# Fitting a minibinder to a pyridoxamine 5'-phosphate oxidase family protein

An isoleucine on a beta strand, flanked by other nonpolar side chains and bordered by loops, marked our site on a pyridoxamine 5'-phosphate oxidase family protein from a Gammaproteobacteria bacterium.

Target: MDTTIAGAIAERGTLAYLISVGDDGPHTGNVQVELRGPRLYCALGTSASRNVGVQPAVSLLWPPEDPRGYALIVNGTVETGTVPDQAGDAGLVPIRLTKAVWHRPGLPTDPSSPCTSDCVRVEIGASA

Our 64-residue starting binder: MKMKIEDREDLGRYAYQQAKENGLSDEDAKLLKDAMEDGYESESPEDYHMIVGIEVAMMKAMNQ

A model of the two together, with the target as the first chain:
Amino acid sequence: MDTTIAGAIAERGTLAYLISVGDDGPHTGNVQVELRGPRLYCALGTSASRNVGVQPAVSLLWPPEDPRGYALIVNGTVETGTVPDQAGDAGLVPIRLTKAVWHRPGLPTDPSSPCTSDCVRVEIGASA
Amino acid sequence: MKMKIEDREDLGRYAYQQAKENGLSDEDAKLLKDAMEDGYESESPEDYHMIVGIEVAMMKAMNQ
């Protein structure tokens, strides 16, 4: 399990779930992502676009490959209107990444605590 | 703004509701409710709406 963002995405691939939250609660959609430095680029559907207009925080999820495995969860902030597009980038928005973890539910990180998750931090600023 | 999660019981109820609205079984919705309640921290600043969204998406993906 790689602890750099480039390596983690290389292990799991470029198809992820994008979670956004608006006035109607969370929305989930599939997205193809491209890592460029500390940012992921993807297209937003109608619901995600509306939700990021309410507040720009999003999460990306790669589910576990098996029931006992780790998910990759990447948090970020959509920067719509702040990154000039190139002709080939029309319709893609940048997501500035803020945190990334490998996450496994149901396993305490401290045996003396009632915590039910296991998280391994992933470095965002590292280049592969 | 009307989705207030002010304590452990609110989080559990929200998680159950979101799971059911997204087509998860009663059993899976209860598993999510119990897991979210168990992990609730009263001093957490926010993002339980996002966390629930992530967990629902994960459970749906694993049910395929």

Every structure and binding verdict here came from computation, not experiment. That isoleucine, the target's Ile19, lay against the binder's third helix. Each variant carried swaps in the binder and was compared with the reference, the best design so far.

## Tyrosine 14 to aspartate, isoleucine 54 to valine, methionine 62 to leucine

Tyr14 grazed the target's Gly25 and Pro26, Ile54 touched its Ile19, Ser59 and Ile73, and Met62 its Pro64 and Pro67. Per the model, these swaps probably lowered affinity sharply. No reliable pose emerged, and no single swap could be blamed.

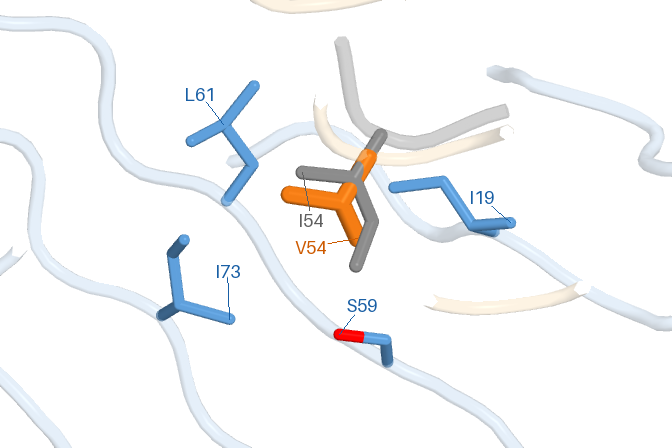
Isoleucine 54 to valine near target Ile19, Ser59 and Ile73, with the old side chain gray, the new orange and target residues blue. These views use one predicted model apiece and draw its polar contacts as dashes; the discussion ignores those that don't recur across predictions.

## Methionine 50 to glutamine, methionine 58 to glutamate

Met50 lay against the target's Ile19, Val21, Ala57, Val58 and Ser59, and Met58 against its Leu61, Pro64 and Ala71. In predicted binding, this variant was far inferior. It found no convincing placement, perhaps because polar groups are costly to bury on greasy patches.

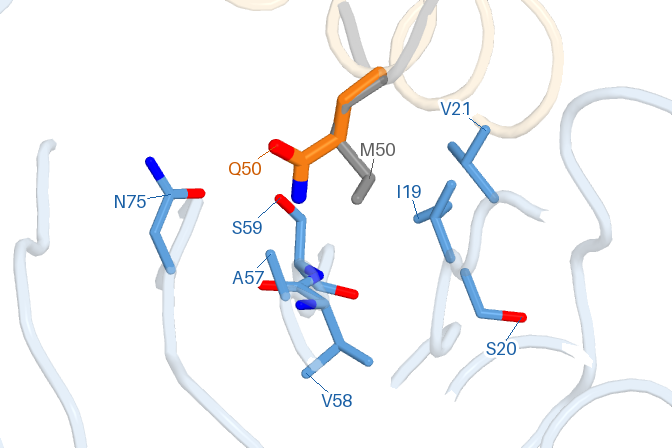
Methionine 50 to glutamine, laid onto the earlier pose, near target Ile19, Val21 and Ser59.

## Methionine 1 to isoleucine, isoleucine 54 to arginine, methionine 62 to phenylalanine

Met1 brushed the target's Asp23, Ile54 sat on its Ile19 patch, and Met62 on its prolines. The modelled association was much weaker. Arg54 hydrogen-bonded to target Ser59 and Phe62 added target Asp66, but the binder's Ala57 and Ala61 lost target Ile19 and Tyr17, respectively. The bulkier residues may have lifted the helix.

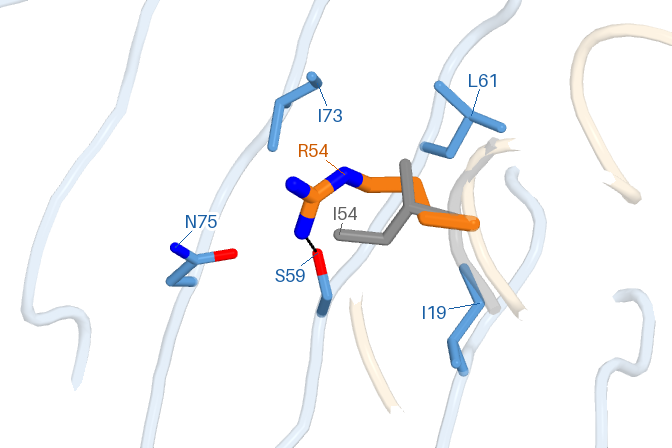
Isoleucine 54 to arginine near target Ile19, Ser59 and Leu61.

## Aspartate 38 to glycine, histidine 49 to serine, methionine 50 to phenylalanine

Asp38 had no steady contact, His49 touched the target's Val21, and Met50 bridged its strands. The computed verdict was strongly destabilizing for binding. The pose shifted and Phe50 missed target Ser59, so a rigid ring may have fitted less well than a flexible chain.

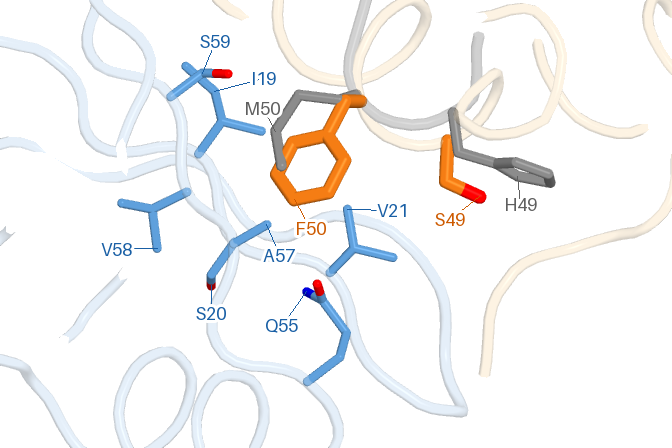
Methionine 50 to phenylalanine and histidine 49 to serine near target Ile19 and Val21.

## Lysine 2 to asparagine, glycine 39 to asparagine, isoleucine 54 to valine

Of these, only Ile54 held the target steadily, at Ile19, Ser59 and Ile73. This variant was a keeper, predicted to bind better, and became the reference. Asn2 hydrogen-bonded to the backbone of target Gly22 and Asp23, plausibly pinning the binder's tail. Val54 kept target Ile19 and Ile73, so valine alone probably did not explain the first variant's loss.

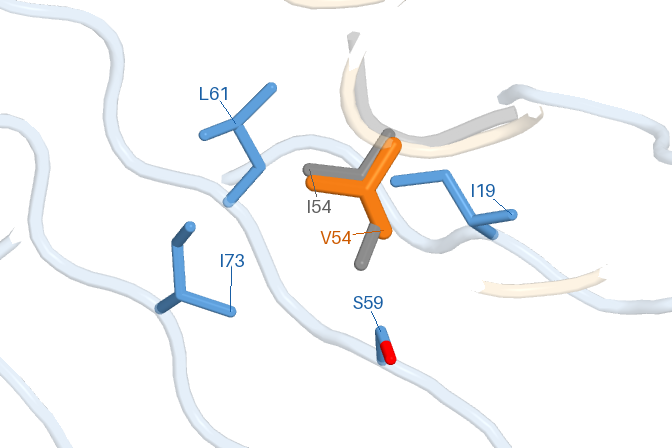
Isoleucine 54 to valine near target Ile19 and Ile73.

## Methionine 50 to isoleucine, methionine 58 to glycine

Met50 spanned the target's Ile19 to Ser59 patch, while Met58 covered its Leu61, Pro64, Ala71 and Pro105. The model suggested a steep fall in affinity. Ile50 reached only target Val21 and Ala57, and Gly58 scarcely met Leu61, likely leaving both patches underfilled.

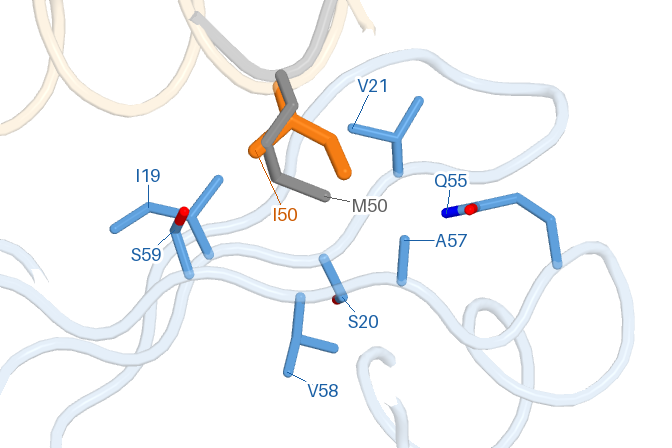
Methionine 50 to isoleucine near target Val21 and Ala57.

## Asparagine 2 to glycine, alanine 57 to leucine

Asn2 bonded to the target's Gly22 and Asp23, and Ala57 nestled against its Ile19 and Thr28. As a binder, this variant was presumably far inferior. No dependable pose appeared; leucine may have crowded a tight spot, or glycine loosened the tail.

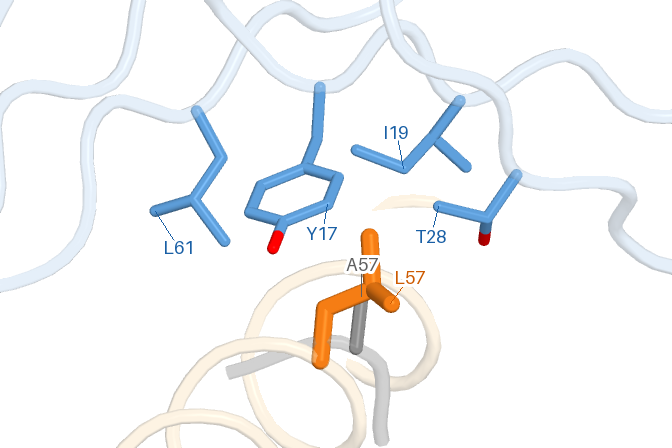
Alanine 57 to leucine near target Ile19 and Thr28.

## Methionine 1 to histidine, aspartate 7 to asparagine, aspartate 38 to arginine

Met1 skimmed the target's Asp23 and Asp24, and neither binder aspartate made lasting contact. The predicted association was stronger, and all three swaps entered the reference. The contacts, essentially unchanged, did not explain the gain.

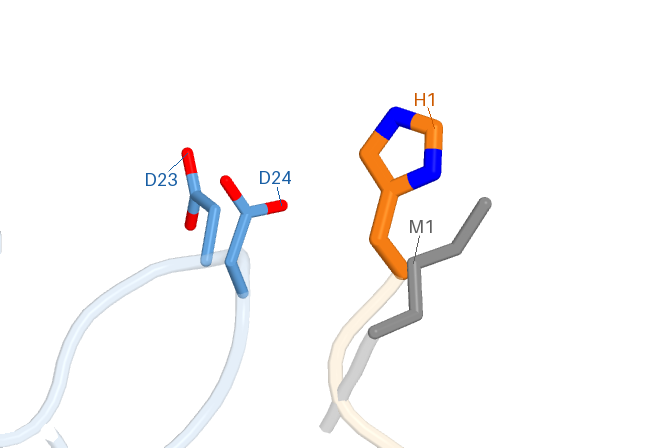
Methionine 1 to histidine near target Asp23 and Asp24.

## Leucine 31 to phenylalanine, methionine 50 to isoleucine, methionine 58 to isoleucine

Leu31 had no regular partner, while the methionines covered the target's Ile19 and Leu61 patches. The computed verdict was destabilizing. Phe31 reached target Leu107 and Pro108, and the binder's Glu46 and Glu55 bonded to target Lys99 and His103. Yet both isoleucines covered less than methionine had, which probably outweighed those additions.

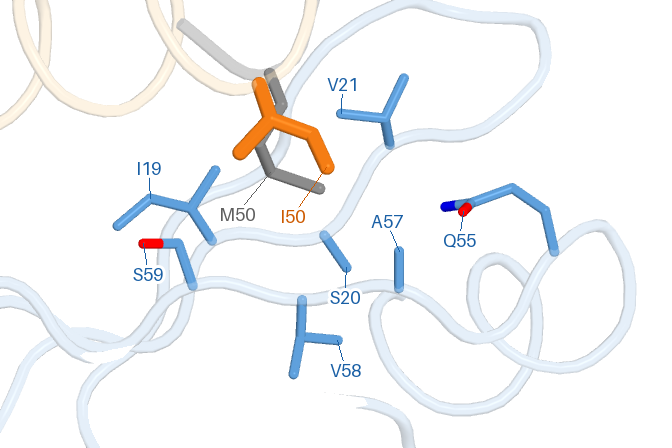
Methionine 50 to isoleucine near target Ile19, Val21 and Ala57.

## Asparagine 2 to lysine, glutamine 18 to phenylalanine

Asn2 lay along the target's Asp23 and Gly25, and Gln18 on its Pro26. We kept this variant as the reference, since it was predicted to bind better. The restored Lys2 now touched target Val21 and Gly25 and bonded to the backbone of Gly22 and Asp23. Phe18 stayed on Pro26, and aromatic rings often suit proline; either swap could have helped.

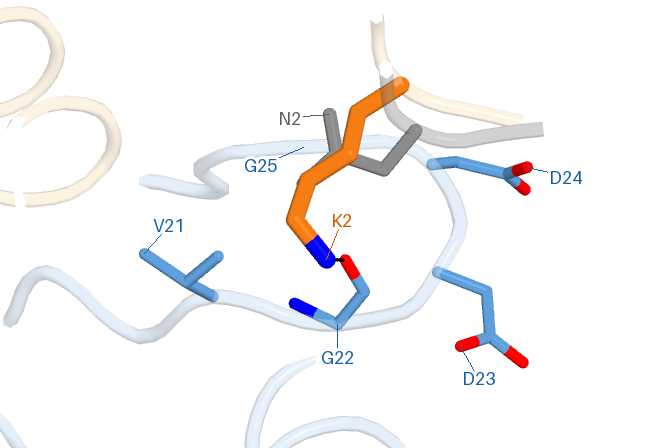
Asparagine 2 to lysine beside target Val21, Gly22 and Asp23.

## Leucine 31 to aspartate, methionine 58 to phenylalanine

Leu31 made no steady contact, and Met58 touched the target's Leu61, Pro64, Ala71 and His103. Per the model, affinity probably changed little, so the reference stood. Phe58 traded target His103 for Pro105 and kept the rest, suggesting room for another large hydrophobe.

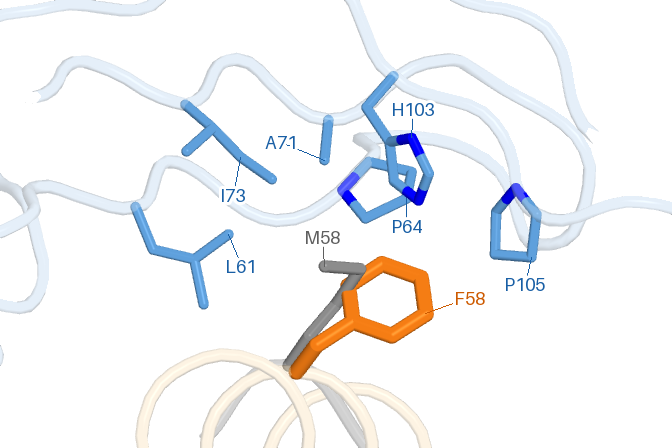
Methionine 58 to phenylalanine near target Leu61, Pro64 and Ala71.

## Lysine 2 to serine, methionine 50 to tryptophan, methionine 62 to serine

Lys2 held the target's Gly22 loop, Met50 its strands, and Met62 its Pro64 and Pro67. In expected binding, this variant fell far below the reference. It had no credible pose; tryptophan was perhaps too big, and the serines too small.

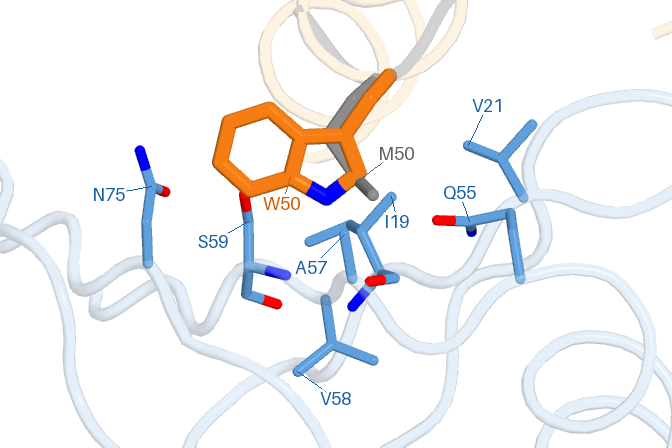
Methionine 50 to tryptophan, laid onto the earlier pose, near target Ile19 and Val21.

## Methionine 50 to asparagine, valine 54 to alanine, glutamate 55 to aspartate

Met50 and Val54 shared the target's Ile19, and Glu55 grazed its His103. The modelled association was far weaker. The binder docked differently, with Asn50 at target Pro64 and Asp55 hydrogen-bonded to target Thr28. Losing hydrophobic bulk had likely released the helix.

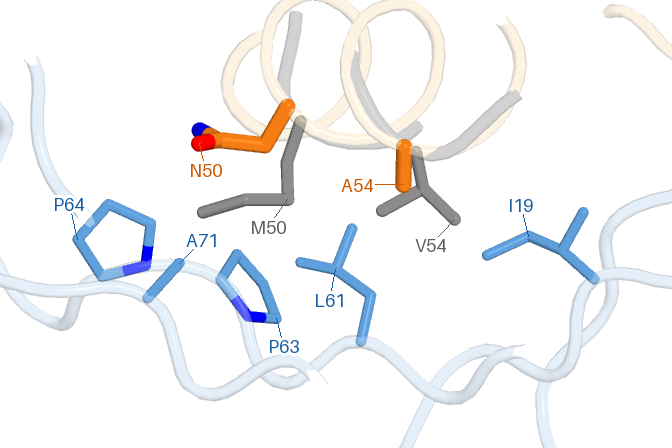
Methionine 50 to asparagine and valine 54 to alanine, with the old binder laid onto the new pose, near target Ile19, Leu61 and Pro64.

## Lysine 2 to arginine, phenylalanine 18 to leucine

Lys2 ran along the target's loop from Val21 to Gly25, and Phe18 covered its Pro26. The pair was computed to destabilize binding. Arg2 lost the bond to target Gly22 and the contact with Gly25, while Leu18 met Pro26 without a ring. Either could have mattered.

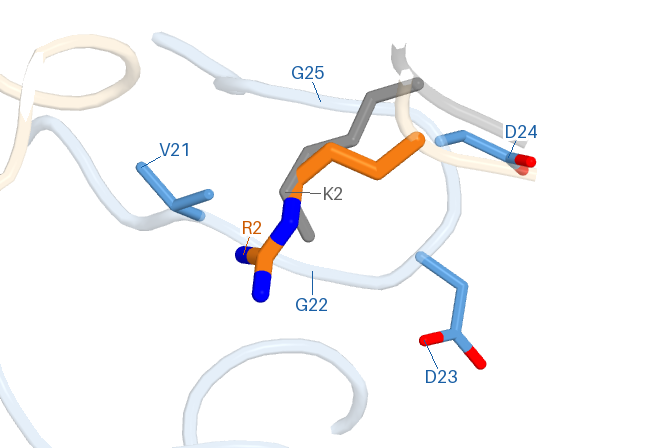
Lysine 2 to arginine beside target Val21, Gly22 and Asp23.

## Methionine 50 to phenylalanine, glycine 53 to alanine, valine 54 to glutamate

All three old residues met the target's Ile19, Gly53 only lightly. We dropped this variant, which was predicted to bind far worse. No trustworthy pose formed, possibly because it put both bulk and charge against a snug, nonpolar surface.

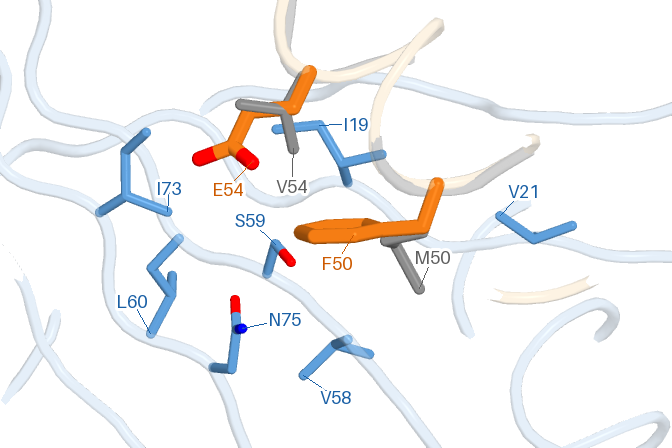
Methionine 50 to phenylalanine and valine 54 to glutamate, laid onto the earlier pose, near target Ile19 and Ile73.

## Lysine 2 to glycine, valine 54 to serine, methionine 62 to leucine

Lys2 gripped the target's Gly22 loop, Val54 its Ile19, and Met62 its prolines. The model indicated much lower affinity. The binder could not be placed with confidence, perhaps because several supports weakened at once.

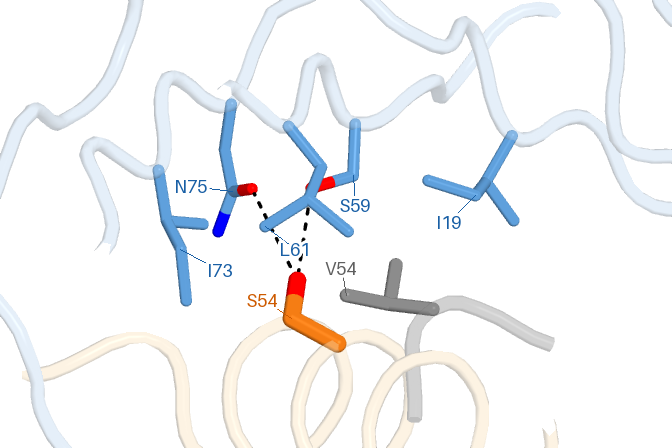
Valine 54 to serine near target Ile19 and Ile73.

## What this target wanted

The best design was the reference that gained Phe18. It was predicted to bind far better than the start, with a confidently modelled interface, and also carried His1, Asn7, Arg38, Asn39 and Val54.

Final binder: HKMKIENREDLGRYAYQFAKENGLSDEDAKLLKDAMERNYESESPEDYHMIVGVEVAMMKAMNQ

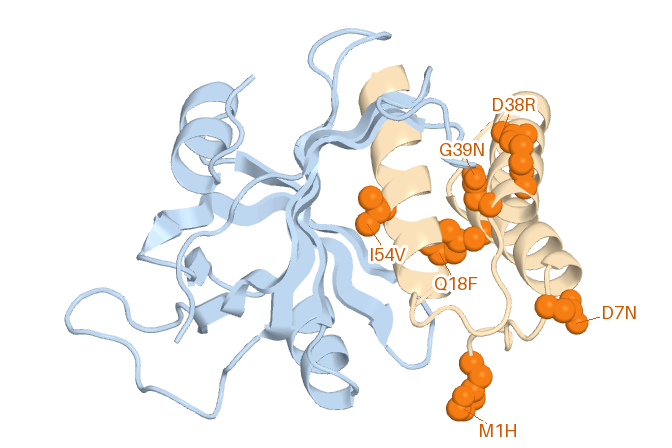
The final complex, target pale blue and binder pale orange, with side chains that differ from the start as orange spheres.

The predictions favored a nonpolar face on the binder's third helix. That meant flexible Met50 across target Ile19, Val21 and Ser59, valine or isoleucine at 54, and little Gly53 and Ala57 near target Ile19 and Thr28. Further along, they favored methionine or phenylalanine at 58 over target Leu61, and Met62 on target Pro64 and Pro67. At the edge, they favored Lys2 along the target's Gly22 loop together with Phe18 on its Pro26.

Since swaps came in groups, the cautions were inferences: avoid replacing Met50, putting polar or charged residues at 54, enlarging 53 or 57, or stripping hydrophobic bulk from 58. New polar bonds did not make up for lost packing in these models.